# Fitting a minibinder to a phage connector protein

How can a small protein grip a surface where greasy side chains lie among polar and charged ones? Burying hydrocarbon is favorable, but a polar group stripped of its water needs a new partner. This is the problem posed by a helical site on the gp6-like head-tail connector protein of a Brevibacillus phage.

Target: MLTTLEKAKQMLGMRGSIVNDTLLLPYITVASQQIEAYCKRKFRKQDYTEYHDGGRHTINLLHLPIHDIHHVKGPSGSLSYKLLKSQGSIYCPYGFPAGKHGIEITYNGGYVLPGEATEDKPQTLPEAIEMACILLVKDLLHESTRVQGIESERLDVMHVKYRQEKKATASHLPLHVVALLSPYVSRWV

Starting binder, 65 residues: SEEVDEEDVREFREAVRFLLESRPELAEEIIEAIVEEIQKYPEDVRRKLLEALREEIEEFERSRQ

Co-folded model of the target and the binder:
Amino acid sequence: MLTTLEKAKQMLGMRGSIVNDTLLLPYITVASQQIEAYCKRKFRKQDYTEYHDGGRHTINLLHLPIHDIHHVKGPSGSLSYKLLKSQGSIYCPYGFPAGKHGIEITYNGGYVLPGEATEDKPQTLPEAIEMACILLVKDLLHESTRVQGIESERLDVMHVKYRQEKKATASHLPLHVVALLSPYVSRWV
Amino acid sequence: SEEVDEEDVREFREAVRFLLESRPELAEEIIEAIVEEIQKYPEDVRRKLLEALREEIEEFERSRQ
């Protein structure tokens, strides 16, 4: 999750209780998954394995920032490379060996999430991404309330029609959420 | 650590149903993440929420077949 239950309750002005925790858990979970789907990358700091085409001098990695490269392998074994951390890439002056998906890179990338932070491993997830998650939760809660309000006033034809229209809609993020995420969207996928 | 009553479970079910219907392409990711977070709750709360989630998953799958 790209925020915690406690942080979301605080930022949304909700009182802490198990009732609010059971309500917010699904919304934070979906908001986090939607943001990662929109950005076409994961934010959690962990080990990732990617397969890239060879024959180029530079390979751009997906799950930024890059902390450590565990290995780079070609068809014949380990390959030499230079890590360009500020660019999120690896470089080979002679080019990587040719072959479709022939280069395997295992590396540690991403951010320490709010719920995974400790005294020795503080949060590194940008505040903009956490704020985007909280704002998306607010928007999802508002969307849910609007559906319930319609159902409360008119339970028959209007409710059925409104739900059918929403089912046909692809997932789109609100513009104010997109603005916060723009610097973190993957360009390479 | 506090108990969940029948209204809390109903609100949870409604939230899950709304989110699965609104974002069906993320259904597997949603379910896995909810299950993971529920593991942090006391056993009696965890049992109630997992049962509610299982019921909503079954209803969701029937509506898609």

The structures and outcomes here all come from computation, not from an assay. Each candidate is compared with the parent sequence, the best design up to that point.

## 1. R23L/E37T

Does R23L/E37T improve on the parent sequence? No, predicted binding declines. The binder's loop residue R23 hydrogen-bonds to target Q34 and forms a salt bridge with target E143, while E37 in helix 2 rests against target M1 and L25. With both shortened, the binder has no reliable placement, and we cannot say which replacement is responsible.

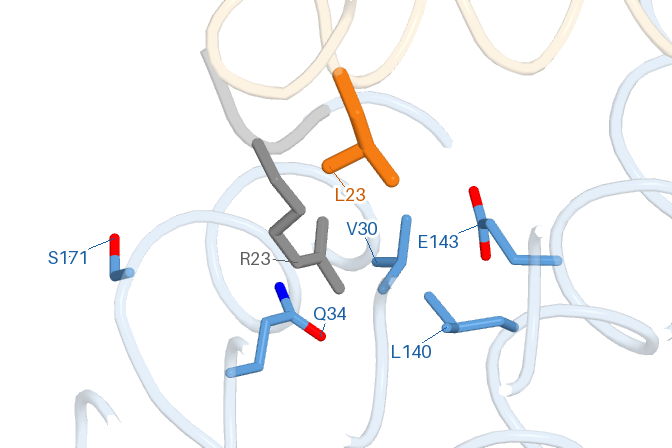
R23L near target Q34 and E143, with the old side chain gray, the new one orange and target residues blue. Only one of the repeated predictions is pictured each time, with dashes for its possible hydrogen bonds; only those that persist from model to model count as bonds in the text.

## 2. F18M

Is binding better after F18M, or not? It is predicted to be worse. In helix 1, F18 lies against target Y27, E143 and S144. With methionine the binding arrangement becomes uncertain, suggesting that a flexible chain is a poor substitute for the broad, rigid ring.

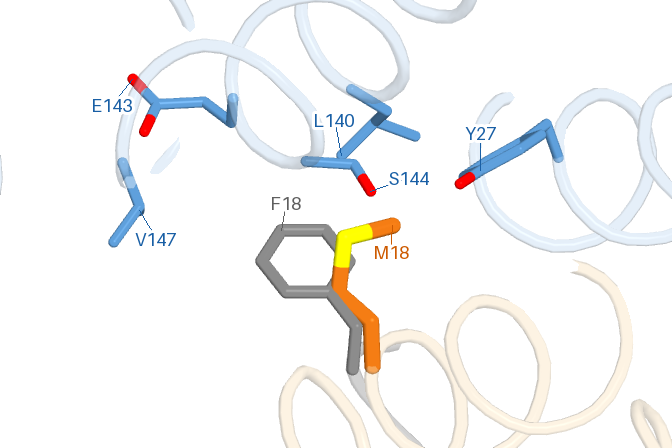
F18M beside target Y27, E143 and S144.

## 3. Y41E

What does Y41E do to binding? It weakens it, by prediction. The binder's Y41 sits in a loop and only grazes target L5, D21, T22 and L25, yet the candidate has no dependable pose. Glutamate may be unwelcome beside two leucines and the negative D21.

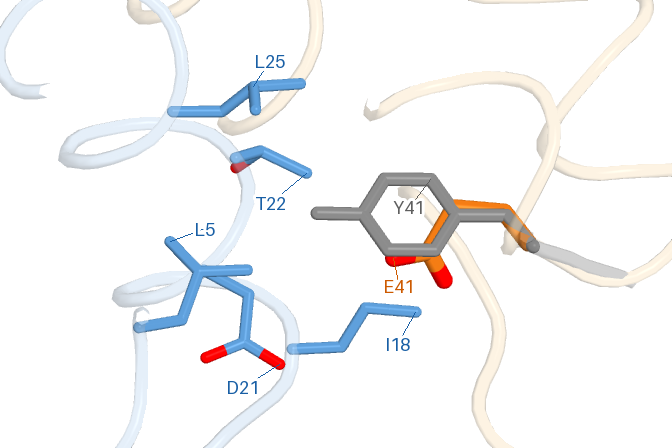
Y41E, laid onto the parent's pose, near target L5, D21, T22 and L25.

## 4. E21R

Is E21R better, worse or a tie? A computed tie. The binder's E21, in helix 1, just brushes target K167, and arginine finds no lasting partner. Charge seems to matter little at so marginal a position.

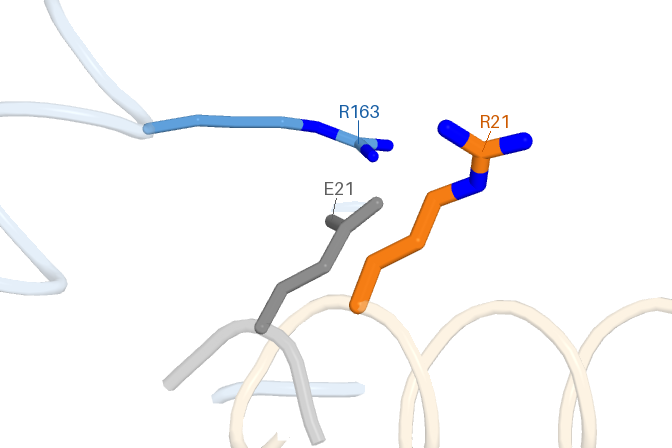
E21R with target R163.

## 5. E2R/E29Q

Has binding improved with E2R/E29Q? No, it is expected to decline. Near the binder's N-terminus, E2 skims target I18, while E29 in helix 2 leans on target Q33. The candidate loses two negative charges and has no convincing pose, but these modest contacts do not explain why.

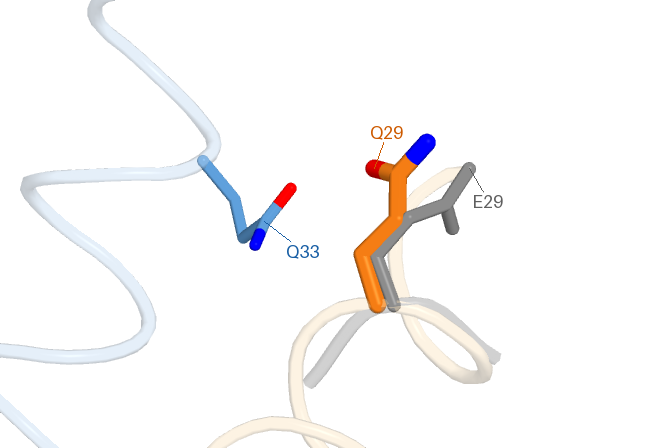
E29Q, laid onto the parent's pose, beside target Q33.

## 6. E2Y/E21D

Are we better off after E2Y/E21D? No, predicted binding is worse. The two binder glutamates make only glancing contact, with target I18 and K167 respectively, yet the modelled complex becomes unreliable. Both weaker candidates involving E2 carry a second replacement, so its role stays open.

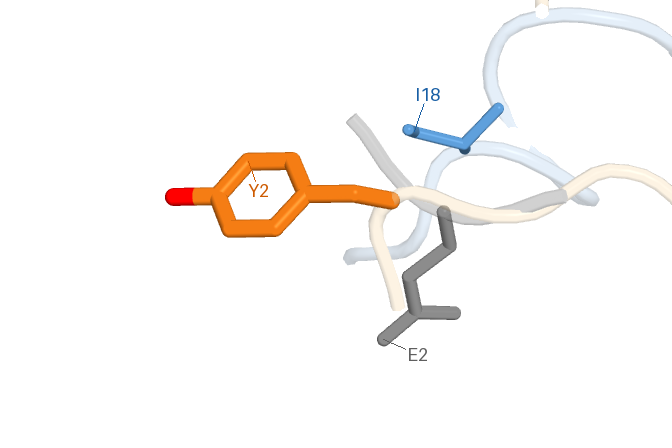
E2Y near target I18.

## 7. V9L/R23Y

What effect does V9L/R23Y have? It strengthens predicted binding, and the candidate becomes the parent sequence. Binder position 9, in helix 1, has no steady contact before or after. Y23 gives up arginine's hydrogen bond and salt bridge, and lies against target V30, Q34 and L140.

The surroundings shift too: binder F12 and A15 reach target L23, while A15 leaves target Y27 and L19 leaves target V30. A ring covering nonpolar surface plausibly outweighs a salt bridge, though tyrosine's contribution cannot be separated from that of V9L.

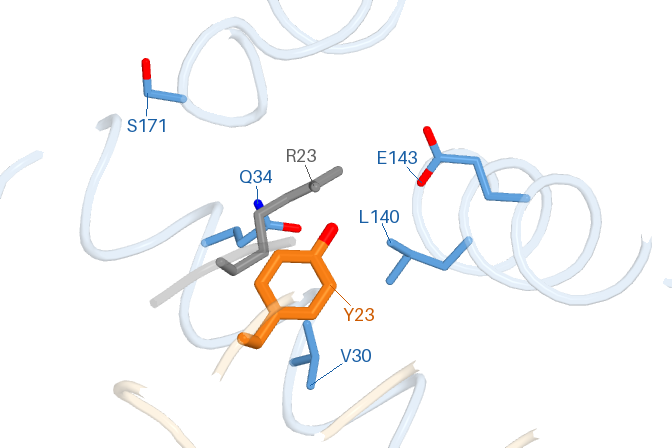
R23Y among target V30, Q34, L140 and E143.

## 8. E37M

Where does E37M fall: better, worse or level? Far better, by prediction, and it is carried forward. In the current parent, the binder's E37 presses against target D21, T22 and L25, bringing two negative charges together. Methionine keeps T22 and L25, leaves D21 and reaches target L5. The likely benefit is twofold: repulsion disappears, and a nonpolar chain settles against two leucines.

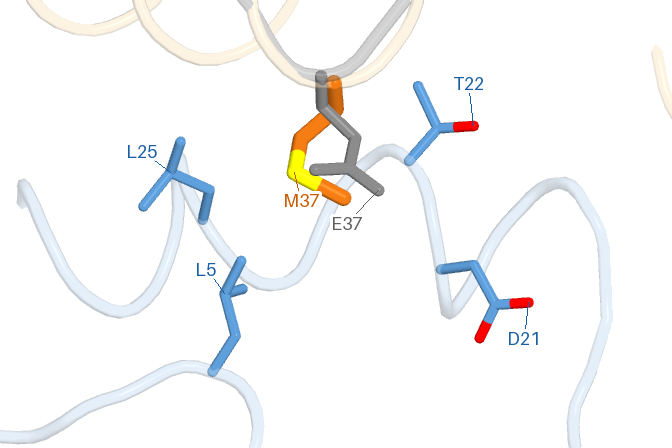
E37M among target L5, D21, T22 and L25.

## 9. A15H

Does A15H improve on the parent sequence? Yes, predicted binding improves greatly, and histidine stays. The small A15 in helix 1 touches only target L23. H15 keeps that contact, packs against target Y27, and hydrogen-bonds to both Y27 and S144. Histidine appears to suit this mixed surface because its ring fills space while its nitrogens can partner hydroxyl groups.

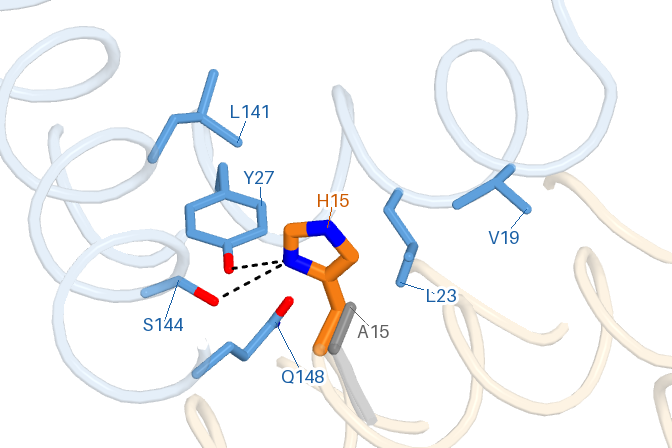
A15H beside target L23, Y27 and S144.

## 10. E14K/M37L

Is binding better after E14K/M37L, or not? It is computed to be worse. Binder position 14, in helix 1, touches target Q148 with either charge. L37 keeps target T22 and L25 but trades L5 for D21. Branched leucine may lack methionine's reach, although the charge reversal could also contribute.

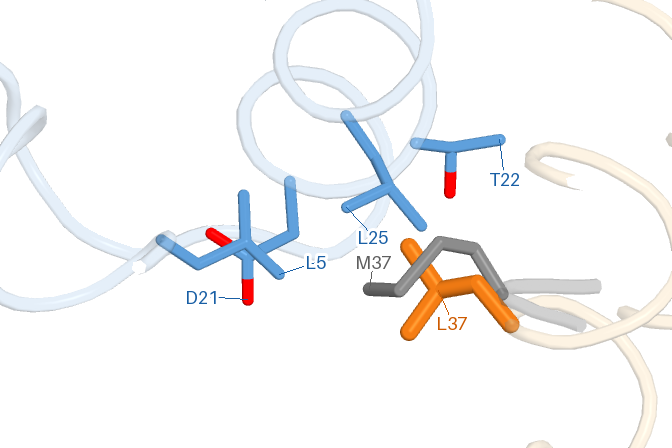
M37L among target L5, D21, T22 and L25.

## 11. E21N

What does E21N do to binding? Nothing notable: the prediction holds steady, and the parent sequence stays. Neither glutamate nor asparagine at this binder position keeps contact with the target, consistent with the earlier indifference to arginine.

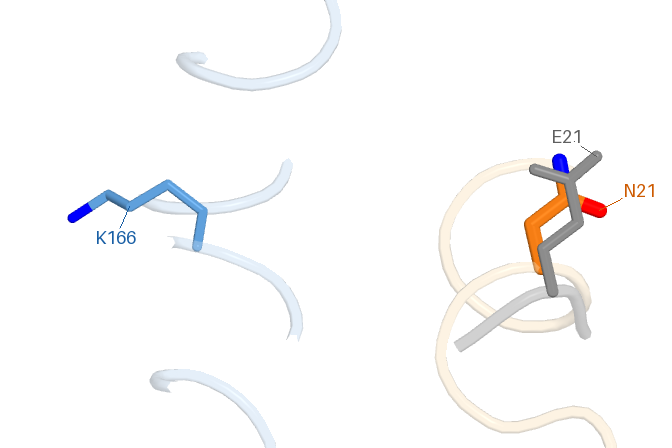
E21N with target K166.

## 12. A33F/L49V

Better, worse or a tie for A33F/L49V? Far worse, in the prediction. The binder's A33, in helix 2, sits against target L25 and P26, and phenylalanine adds M1 and T29. In helix 3, shortening L49 to valine leaves only a faint touch on target I18. Extra contacts need not mean a better fit: the ring may crowd the interface, valine may leave a gap, or both.

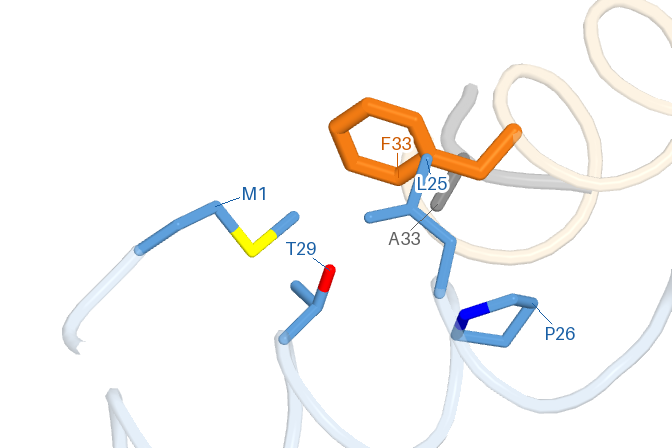
A33F against target M1, L25, P26 and T29.

## 13. F18L

Has binding improved with F18L? No, modelled binding declines. The binder's F18 spans target Y27, E143 and S144, whereas leucine retains only S144. Together with the methionine result, this suggests that the position needs the ring's breadth as well as its hydrophobicity.

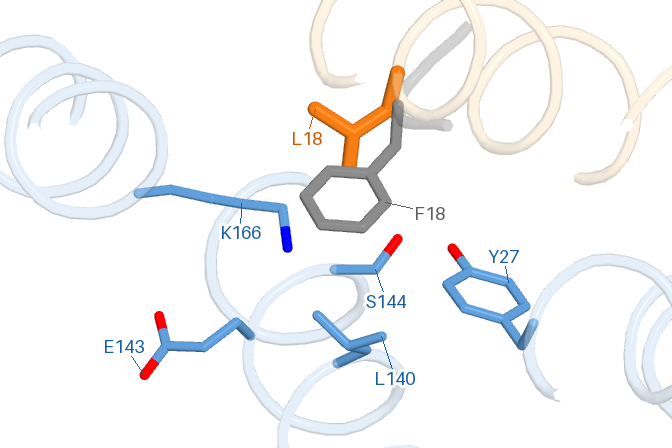
F18L beside target Y27, E143 and S144.

## 14. L19F

Does L19F leave binding better, or not? It leaves predicted binding far worse. The binder's L19, in helix 1, nestles against target P26 and Y27. With phenylalanine no trustworthy pose emerges, perhaps because the ring is too bulky for that space.

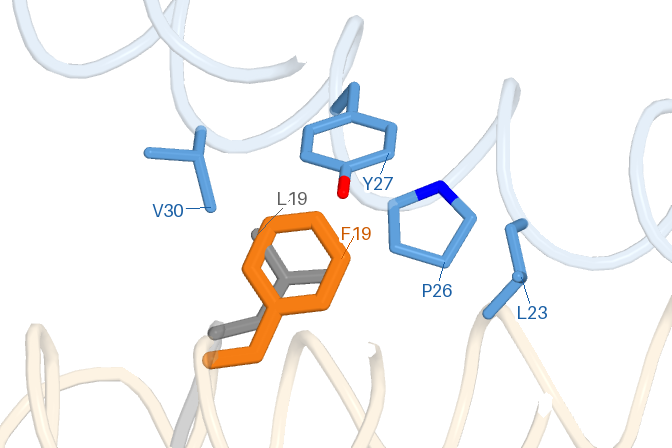
L19F near target P26 and Y27.

## 15. L19Y

What does L19Y do to binding? It sharply weakens it, by prediction. Leucine's fit against target P26 and Y27 again gives way to an uncertain complex. Both aromatic replacements fare badly, which points to size or shape more than to tyrosine's hydroxyl.

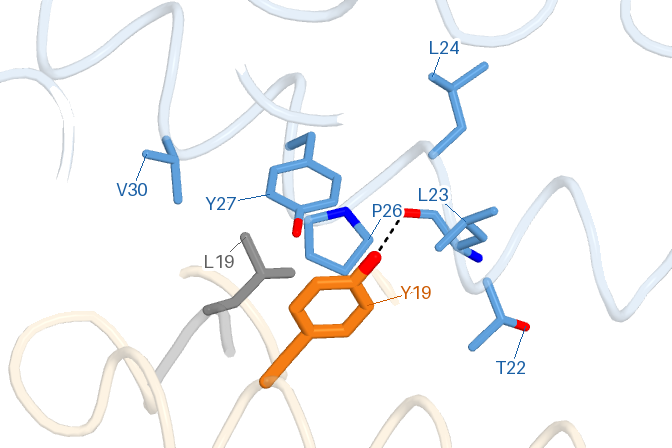
L19Y near target P26 and Y27.

## What this target asks of a binder

The best design is candidate 9, carrying V9L/A15H/R23Y/E37M. It has a confidently modelled interface and is predicted to bind far better than the starting sequence.

Final binder: SEEVDEEDLREFREHVRFLLESYPELAEEIIEAIVEMIQKYPEDVRRKLLEALREEIEEFERSRQ

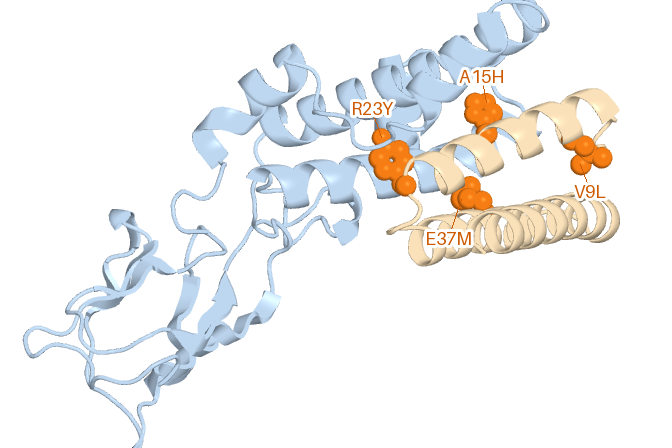
The whole final complex, with the target pale blue, the binder pale orange and the side chains that differ from the start as orange spheres.

Along the binder's helix 1, the predictions favor three different side chains around target Y27: a hydrogen-bonding histidine at 15, a broad phenylalanine at 18 and a compact leucine at 19. At binder position 37 they favor a long, uncharged methionine reaching target L5 and L25. Beside it, the binder's Y41 packs against target I18 and hydrogen-bonds to T22.

With less certainty, since these positions changed only in pairs, they favor binder Y23 over target V30 and L140, a small A33 against target L25 and P26, and L49 against target I18. Binder position 21 tolerates arginine or asparagine.

The predictions argue against acidic side chains near target D21, against trading the binder's F18 for methionine or leucine, and against an aromatic ring in place of its L19.